# Editing a nanobody against a DUF7053 protein

## The starting design

The starting design is a 116-residue nanobody (VHH) aimed at a DUF7053 domain-containing protein from Hypocreomycetidae. Every structure and binding effect described here is computed, not measured. Residues are numbered sequentially along each chain, without an antibody numbering scheme.

Target, possibly one domain of the protein: MSMFNTTAELQHKTPIPAGIPPSRGIELLRNHEFFIQCDPHMIKYELTATSSPEPTIPEERQQVATAPPKCYHVTDKVHALPAGLWDSDIKSTYEFIDIEKGVFVRIRSPMSTTMETIWQIQEAEDGSYELVEDIVIKCSRLLVGVVKNTCEAGWQGIHEKMVAKLQEA

Starting binder: QVQLQESGGGLVQAGGSLRLSCVASGRILDDYLDVWFRQAPGKERKFVAAINDDRTKYAESVKGRFTISRDNAKNTVHLQMNSLKPEDTAVYYCHSVLLVFGVHYWGKGTQVTVSS

Modelled complex:
Amino acid sequence: MSMFNTTAELQHKTPIPAGIPPSRGIELLRNHEFFIQCDPHMIKYELTATSSPEPTIPEERQQVATAPPKCYHVTDKVHALPAGLWDSDIKSTYEFIDIEKGVFVRIRSPMSTTMETIWQIQEAEDGSYELVEDIVIKCSRLLVGVVKNTCEAGWQGIHEKMVAKLQEA
Amino acid sequence: QVQLQESGGGLVQAGGSLRLSCVASGRILDDYLDVWFRQAPGKERKFVAAINDDRTKYAESVKGRFTISRDNAKNTVHLQMNSLKPEDTAVYYCHSVLLVFGVHYWGKGTQVTVSS
């Protein structure tokens, strides 16, 4: 069983324009419902009871929860064939745990696919700030390429929505 | 890597039947939409039929004449084509969609020619 499962890591960074305080970025990342709405395929979400046992951040990620977890059921629509010939709903669960500089989120998708992502506002060496996404993917070895490609296809659009929101008055 | 190989095409007289097969290799999960498309010369590819689990859908032009089915044990999708018409002449393509991630796979096609 474990020989068919694998772990993969991805990192994405986006500069935050000068003049935006990092605390605004941190508060945006802790806005769980805005986070969910950044997914362009999302059609529905609902807050659910916290999972049992209570979700935790993996110890190796070296992050400390700053608030109790919040859990959601999230529904995406996939247009498998054009012109509405075949549409499917895909259901995932989102487990959010706020952290000092942002949020940890665990997304559980079908086919035993889990993404555990730390979203943070970090200071770069030049004193500017960055939106940093550190992703751990856990899935079947046969799926890992597909899951990585999906992440690589979508991340820039998500980061752009977040930065645009930060730039609003 | 999912790979799709069609077979069963050929030349048949109007009113005849053919059975197309599409063998999938490299599948790791059951959550695929399997589809037949066809492309007549000089035309765009057009939807023919789709199956996921026991749900099926057909283009209006083939309803009642074509039947899509899936043999999960053999990783094979079939298209039974009855009462064939010259208008059914086309290259028929097997197509699969991994639904969770929206990933599309295509076969190379098999020619079906229906003579008058």

The binder sits across two largely hydrophobic patches. On the first, its L33, V35, F37 and F47 gather around target L81, while L33, A50, N52, R55 and K57 surround target W86. Binder K57 also hydrogen-bonds to the backbone of target L85, and V97 rests against target A80.

The second patch runs from target I90 and the M111 loop to the helical residues L142, L143, V146 and V147. The binder covers it with I28 and L29 from CDR1 and L98, V100 and F101 from CDR3.

Each trial edits the binder in the running best, which is initially this design.

## Trial 1: L29V and V97W

Grafting L29V and V97W onto the running best loosens its predicted grip. The shorter V29 keeps target M111 but loses L143. In CDR3, W97 reaches target V78 as well as A80, yet binder L33, V35 and F37 all lose target L81. The bulky indole may be prying that cluster away, although the two edits cannot be separated.

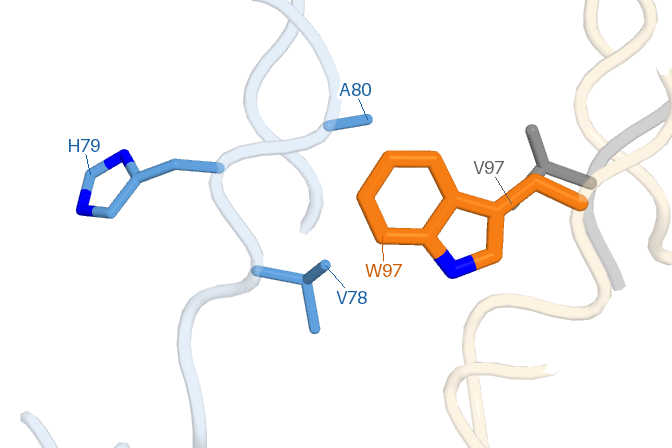
V97W near target V78, H79 and A80, with the old side chain gray, the new one orange and target residues blue. Only one of the repeated predictions is pictured each time, with dashes for its possible hydrogen bonds; the discussion ignores those that don't recur across predictions.

## Trial 2: L33T and R55S

With L33T and R55S introduced, predicted affinity falls sharply. Binder L33 ordinarily bridges target L81 and W86, and R55 lies against W86. The variant cannot be placed reliably, so its contacts are unknown. Two shorter, hydroxyl-bearing side chains plausibly leave the tryptophan poorly covered.

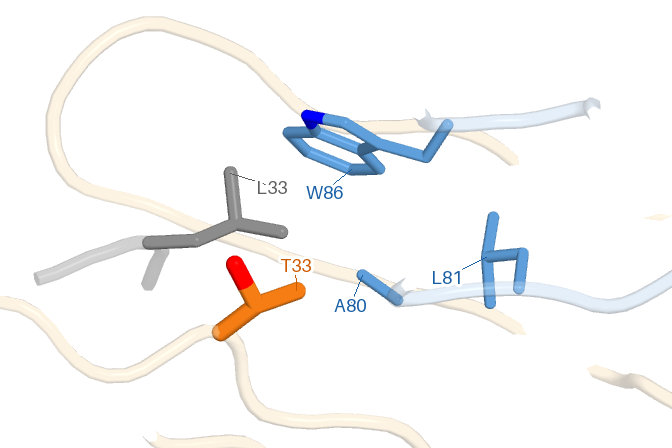
L33T beside target A80, L81 and W86.

## Trial 3: V35L and V100F

The interface with V35L and V100F is likely worse than that of the running best. Binder V35 meets target L81, and V100 fits against target I90, P110 and M111. Both edits add hydrophobic bulk, which could crowd either patch, but the modelled arrangement is too uncertain to show this.

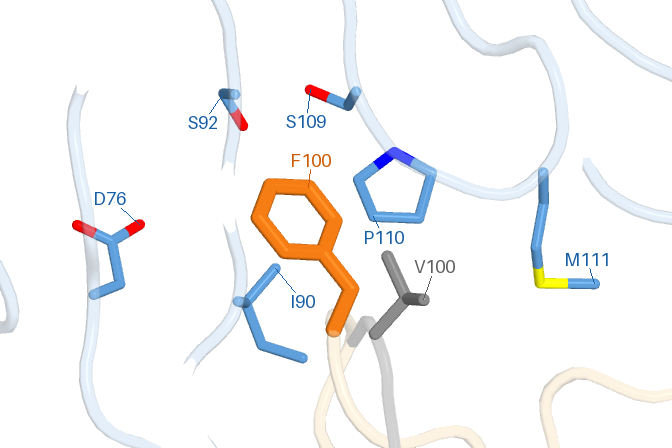
V100F with target I90, S109, P110 and M111 among its neighbours.

## Trial 4: L33W and H104D

For L33W with H104D, the prediction is a steep decline from the running best. A large indole replaces the leucine between target L81 and W86, and a negative charge replaces a CDR3 histidine that only grazes target A80. No dependable binding geometry emerges, so crowding and an ill-placed charge are both just possibilities.

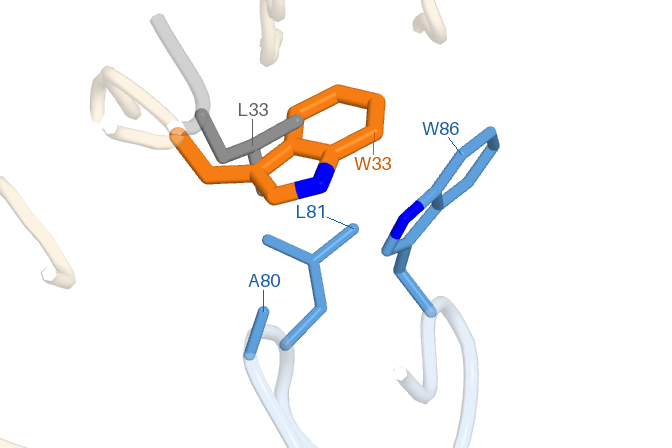
L33W alongside target A80, L81 and W86.

## Trial 5: R55L and H95A

The R55L and H95A variant is expected to roughly keep the affinity of the running best, and is not carried forward. Binder L55 lies against target W86 as the arginine does, suggesting that hydrocarbon surface matters more here than charge. A95 gives up a faint contact with target L81, while binder H104 gains a hydrogen bond to the backbone of target A80.

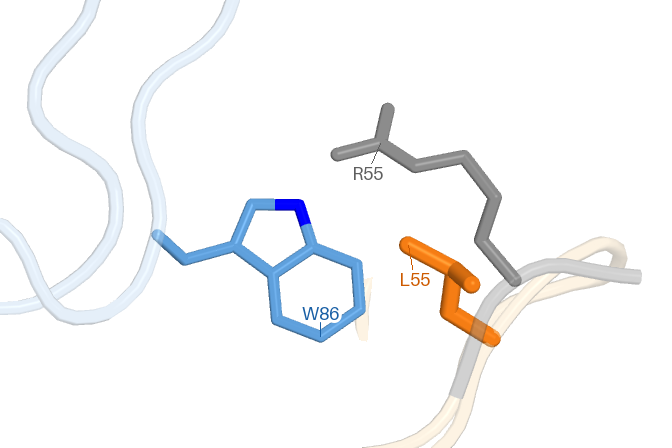
R55L next to target W86.

## Trial 6: D30S and D31G

With D30S and D31G, predicted binding improves, and this variant becomes the running best. Neither CDR1 aspartate holds a steady target contact, whereas S30 and G31 both brush target M111. Binder L98 also gains target V146. Removing two negative charges beside a hydrophobic patch may let the loops settle closer, so even residues without contacts can matter.

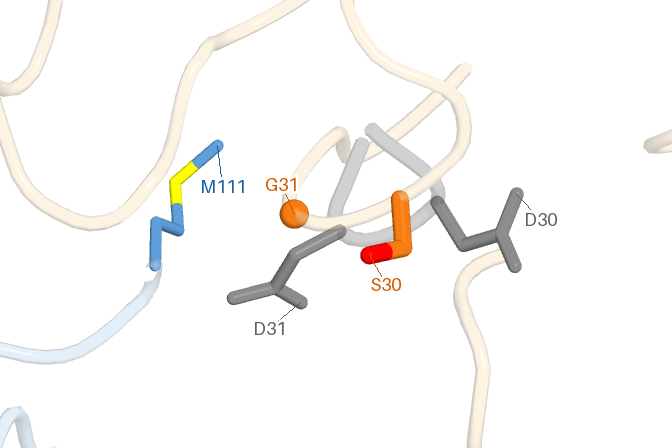
D30S and D31G near target M111.

## Trial 7: R55G and L99R

Adding R55G and L99R greatly weakens the modelled grip. In the running best, binder R55 lies on target W86 and hydrogen-bonds to the backbone of D87. Glycine retains only a slight touch on W86. In CDR3, L99 skims target V78, A80, S88 and I90, while R99 skims only V78 and S88. Uncovering the tryptophan and bringing charge to a mostly nonpolar surface could both be costly.

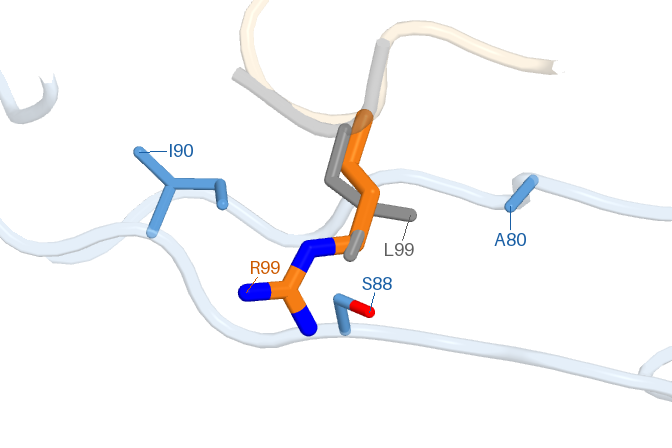
L99R near target A80, S88 and I90.

## Trial 8: I28V and L33F

Once I28V and L33F are introduced, computed affinity drops a long way. Binder V28 keeps the isoleucine's partners in the running best, target M111, L142 and L143. F33 keeps target L81 and W86 and adds A80. The contacts therefore do not explain the loss, though an aromatic ring may fit position 33 less comfortably than leucine.

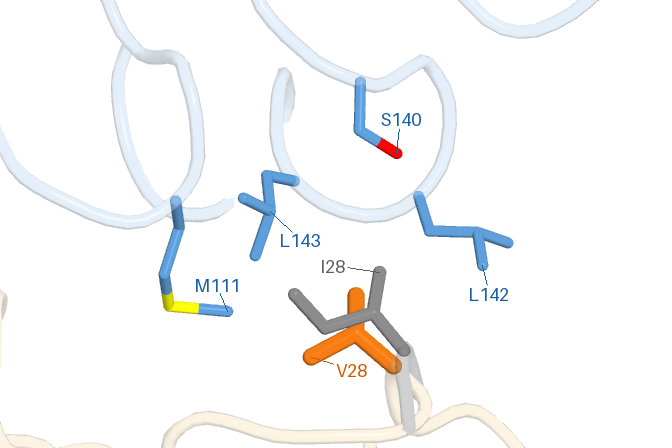
I28V facing target M111, S140, L142 and L143.

## Trial 9: A50S and L99V

A50S with L99V likely gives a much poorer interface than the running best. In CDR2, S50 still meets target W86, but puts a hydroxyl where a methyl group lay. V99 settles on target V78 in place of leucine's light contact with a broader surface, and binder L98 loses target V146. Burying a polar group or shifting CDR3 might account for the result.

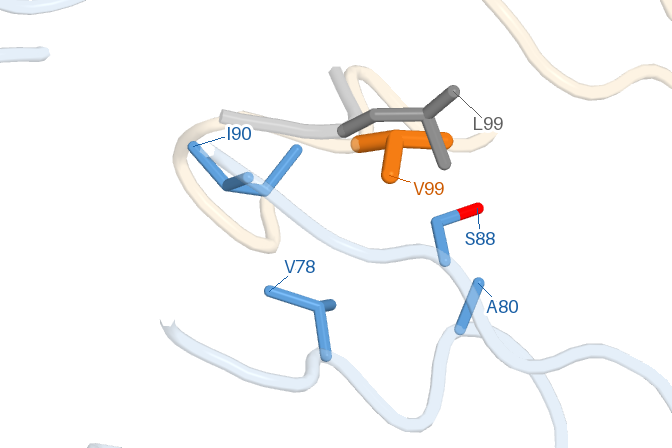
L99V near target V78, A80, S88 and I90.

## Trial 10: L99Y and F101Y

The prediction for L99Y and F101Y shows no real departure from the running best, which stays in place. Binder Y99 makes firmer contact with target S88 and I90. Y101 keeps the phenylalanine's contacts with target V146, V147 and T150, exchanging T113 for M111, and binder L98 gains target L143. Together the tyrosines seem tolerated, but their added contacts bring no clear benefit.

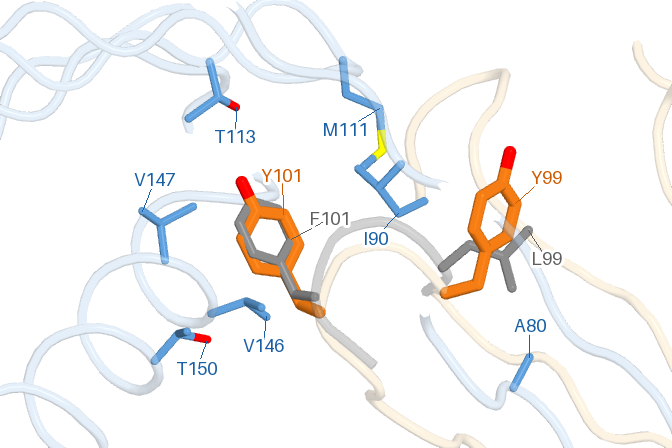
F101Y and L99Y with target A80, I90, M111, T113, V146, V147 and T150.

## Trial 11: S30Y and L98D

The S30Y and L98D variant should bind about as well as the running best, by prediction, and is set aside. Binder Y30 presses against target M111 and hydrogen-bonds to S112, and binder Y32 joins it on M111. D98 keeps target M111 but loses V146. A gain in CDR1 may be offsetting the loss of a hydrophobic side chain in CDR3.

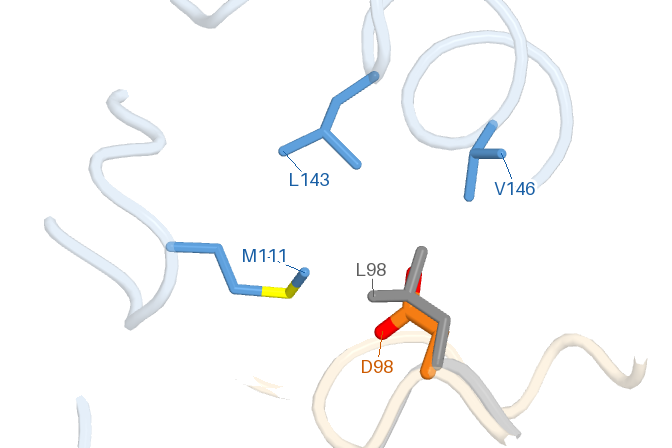
L98D beside target M111, L143 and V146.

## Trial 12: I28P and F101L

Under I28P and F101L, predicted binding strengthens, and both edits are carried forward. Binder P28 keeps target M111, L142 and L143, and its ring may stiffen CDR1. L101 retains target V146, V147 and T150 but releases T113.

Nearby, binder L98 gains target L143 and V103 gains V146, while V100 loses I90 and M111. CDR3 appears to shift its packing toward the helix, perhaps because leucine nests there more easily than a flat ring.

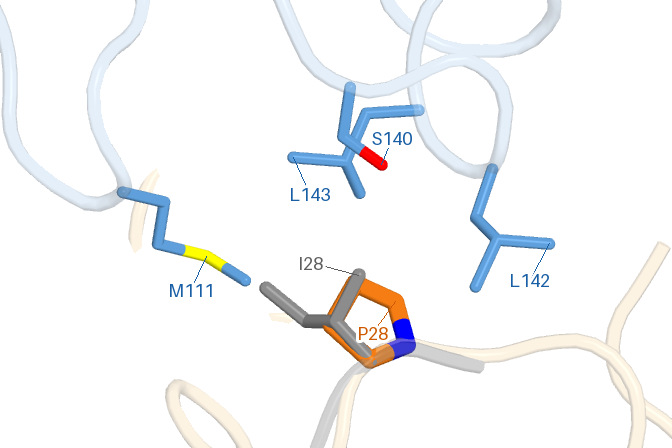
I28P against target M111, S140, L142 and L143.

## Trial 13: G31Y and L33E

Grafting G31Y and L33E onto the running best severely loosens its predicted hold. Tyrosine adds bulk where glycine only brushes target M111, and glutamate puts a charge where leucine joins target L81 and W86. The binder's placement becomes uncertain. Burying a carboxylate there would be chemically expensive, though the tyrosine may also contribute.

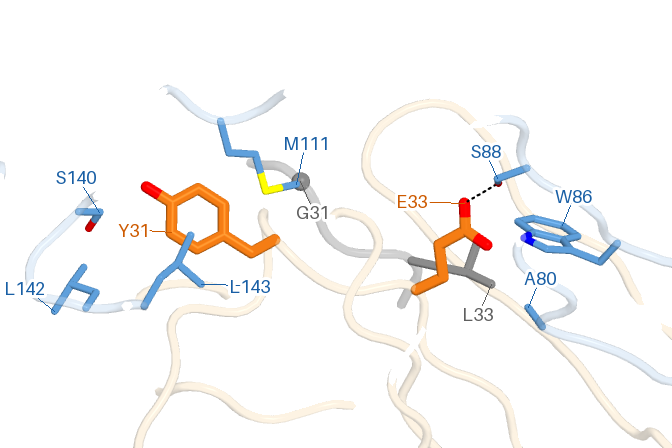
L33E and G31Y with surrounding target residues, including A80, W86, S88, M111 and L143.

## Trial 14: N52Q and V100L

With N52Q and V100L in place, modelled affinity rises, giving a new running best. Binder Q52 still lies against target W86 and now hydrogen-bonds to both W86 and S88. Its extra methylene plausibly brings the amide within reach. Binder position 100 trades target P110 for T113. The hydrogen bonds are an attractive explanation, but neither edit is tested alone.

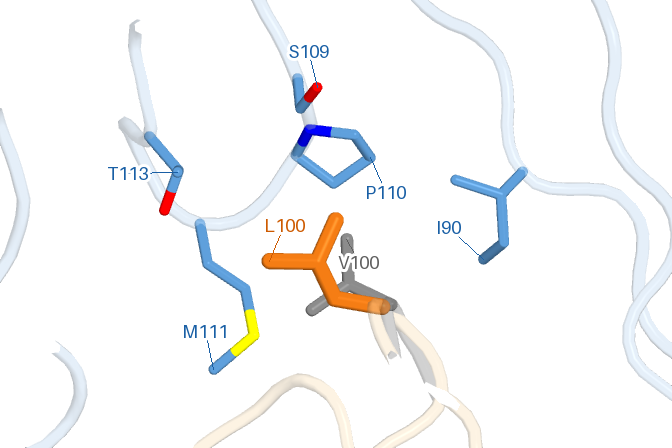
V100L among target I90, S109, P110, M111 and T113.

## Trial 15: P28F and L33Y

The interface with P28F and L33Y is likely far worse than that of the running best. Binder F28 keeps target M111 and L142 but exchanges L143 for S140. Y33 keeps target W86, reaches A80 and S88, and hydrogen-bonds to W86 and S88, but loses L81.

Meanwhile, binder Q52 loses its hydrogen bond to target W86 and F47 loses L85, although L100 gains P110. The new hydrogen bonds seem a poor trade for the disturbed hydrophobic packing.

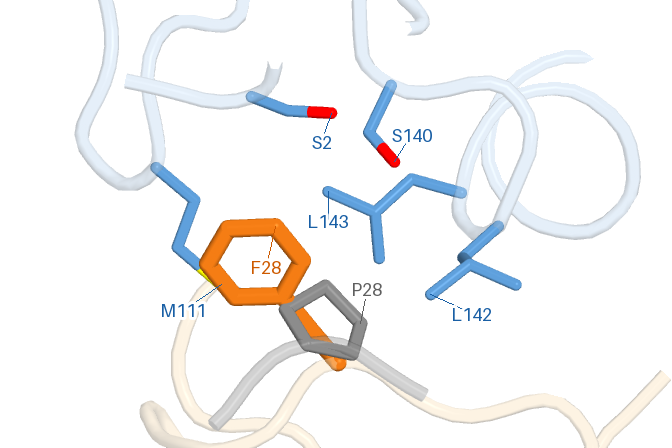
P28F near target M111, S140, L142 and L143.

## Trial 16: A50V and L101T

For A50V with L101T, the prediction is a decline from the running best. Binder V50 adds target L81 to its contact with W86. T101, however, keeps only target T150 and loses V146 and V147. The shorter, more polar threonine probably leaves the helix undercovered, though valine could also crowd position 50.

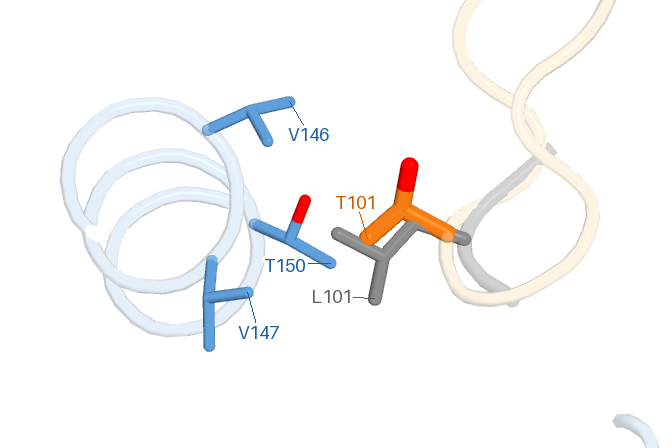
L101T beside target V146, V147 and T150.

## The overall best design

The overall best comes from trial 14 and carries I28P, D30S, D31G, N52Q, V100L and F101L. Its predicted binding is far better than that of the start, and its interface is modelled with confidence.

Final binder: QVQLQESGGGLVQAGGSLRLSCVASGRPLSGYLDVWFRQAPGKERKFVAAIQDDRTKYAESVKGRFTISRDNAKNTVHLQMNSLKPEDTAVYYCHSVLLLLGVHYWGKGTQVTVSS

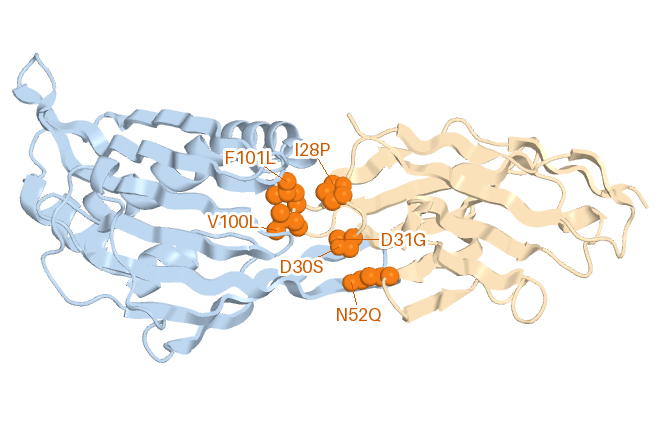
The whole final complex, with the target pale blue, the binder pale orange and side chains that differ from the start as orange spheres.

## What this target wants from a binder

Since every edit comes with a partner, preferences at single positions are inferences.

Around target L81, L85 and W86, the predictions favor keeping the binder's hydrophobic cradle of L33, V35, F37, F47 and A50, with V97 on target A80. Leucine at 33 stands out, because every variant replacing it, whether with a polar, charged or aromatic residue, fares far worse. At the rim, they favor Q52 and K57 for hydrogen bonds, and a side chain at 55 long enough to cover W86, such as arginine or leucine.

Around target M111, T113 and the L142 to T150 helix, they favor compact nonpolar side chains: P28, L98, L100, L101 and V103. Uncharged S30 and G31 suit the edge of this patch, and position 99 does best with leucine or tyrosine.

The predictions argue against paired aspartates at 30 and 31, added bulk in the L81 cluster, very short side chains at 55 and a small polar residue at 101. Above all, they favor new contacts that leave the existing packing on target L81 and W86 intact.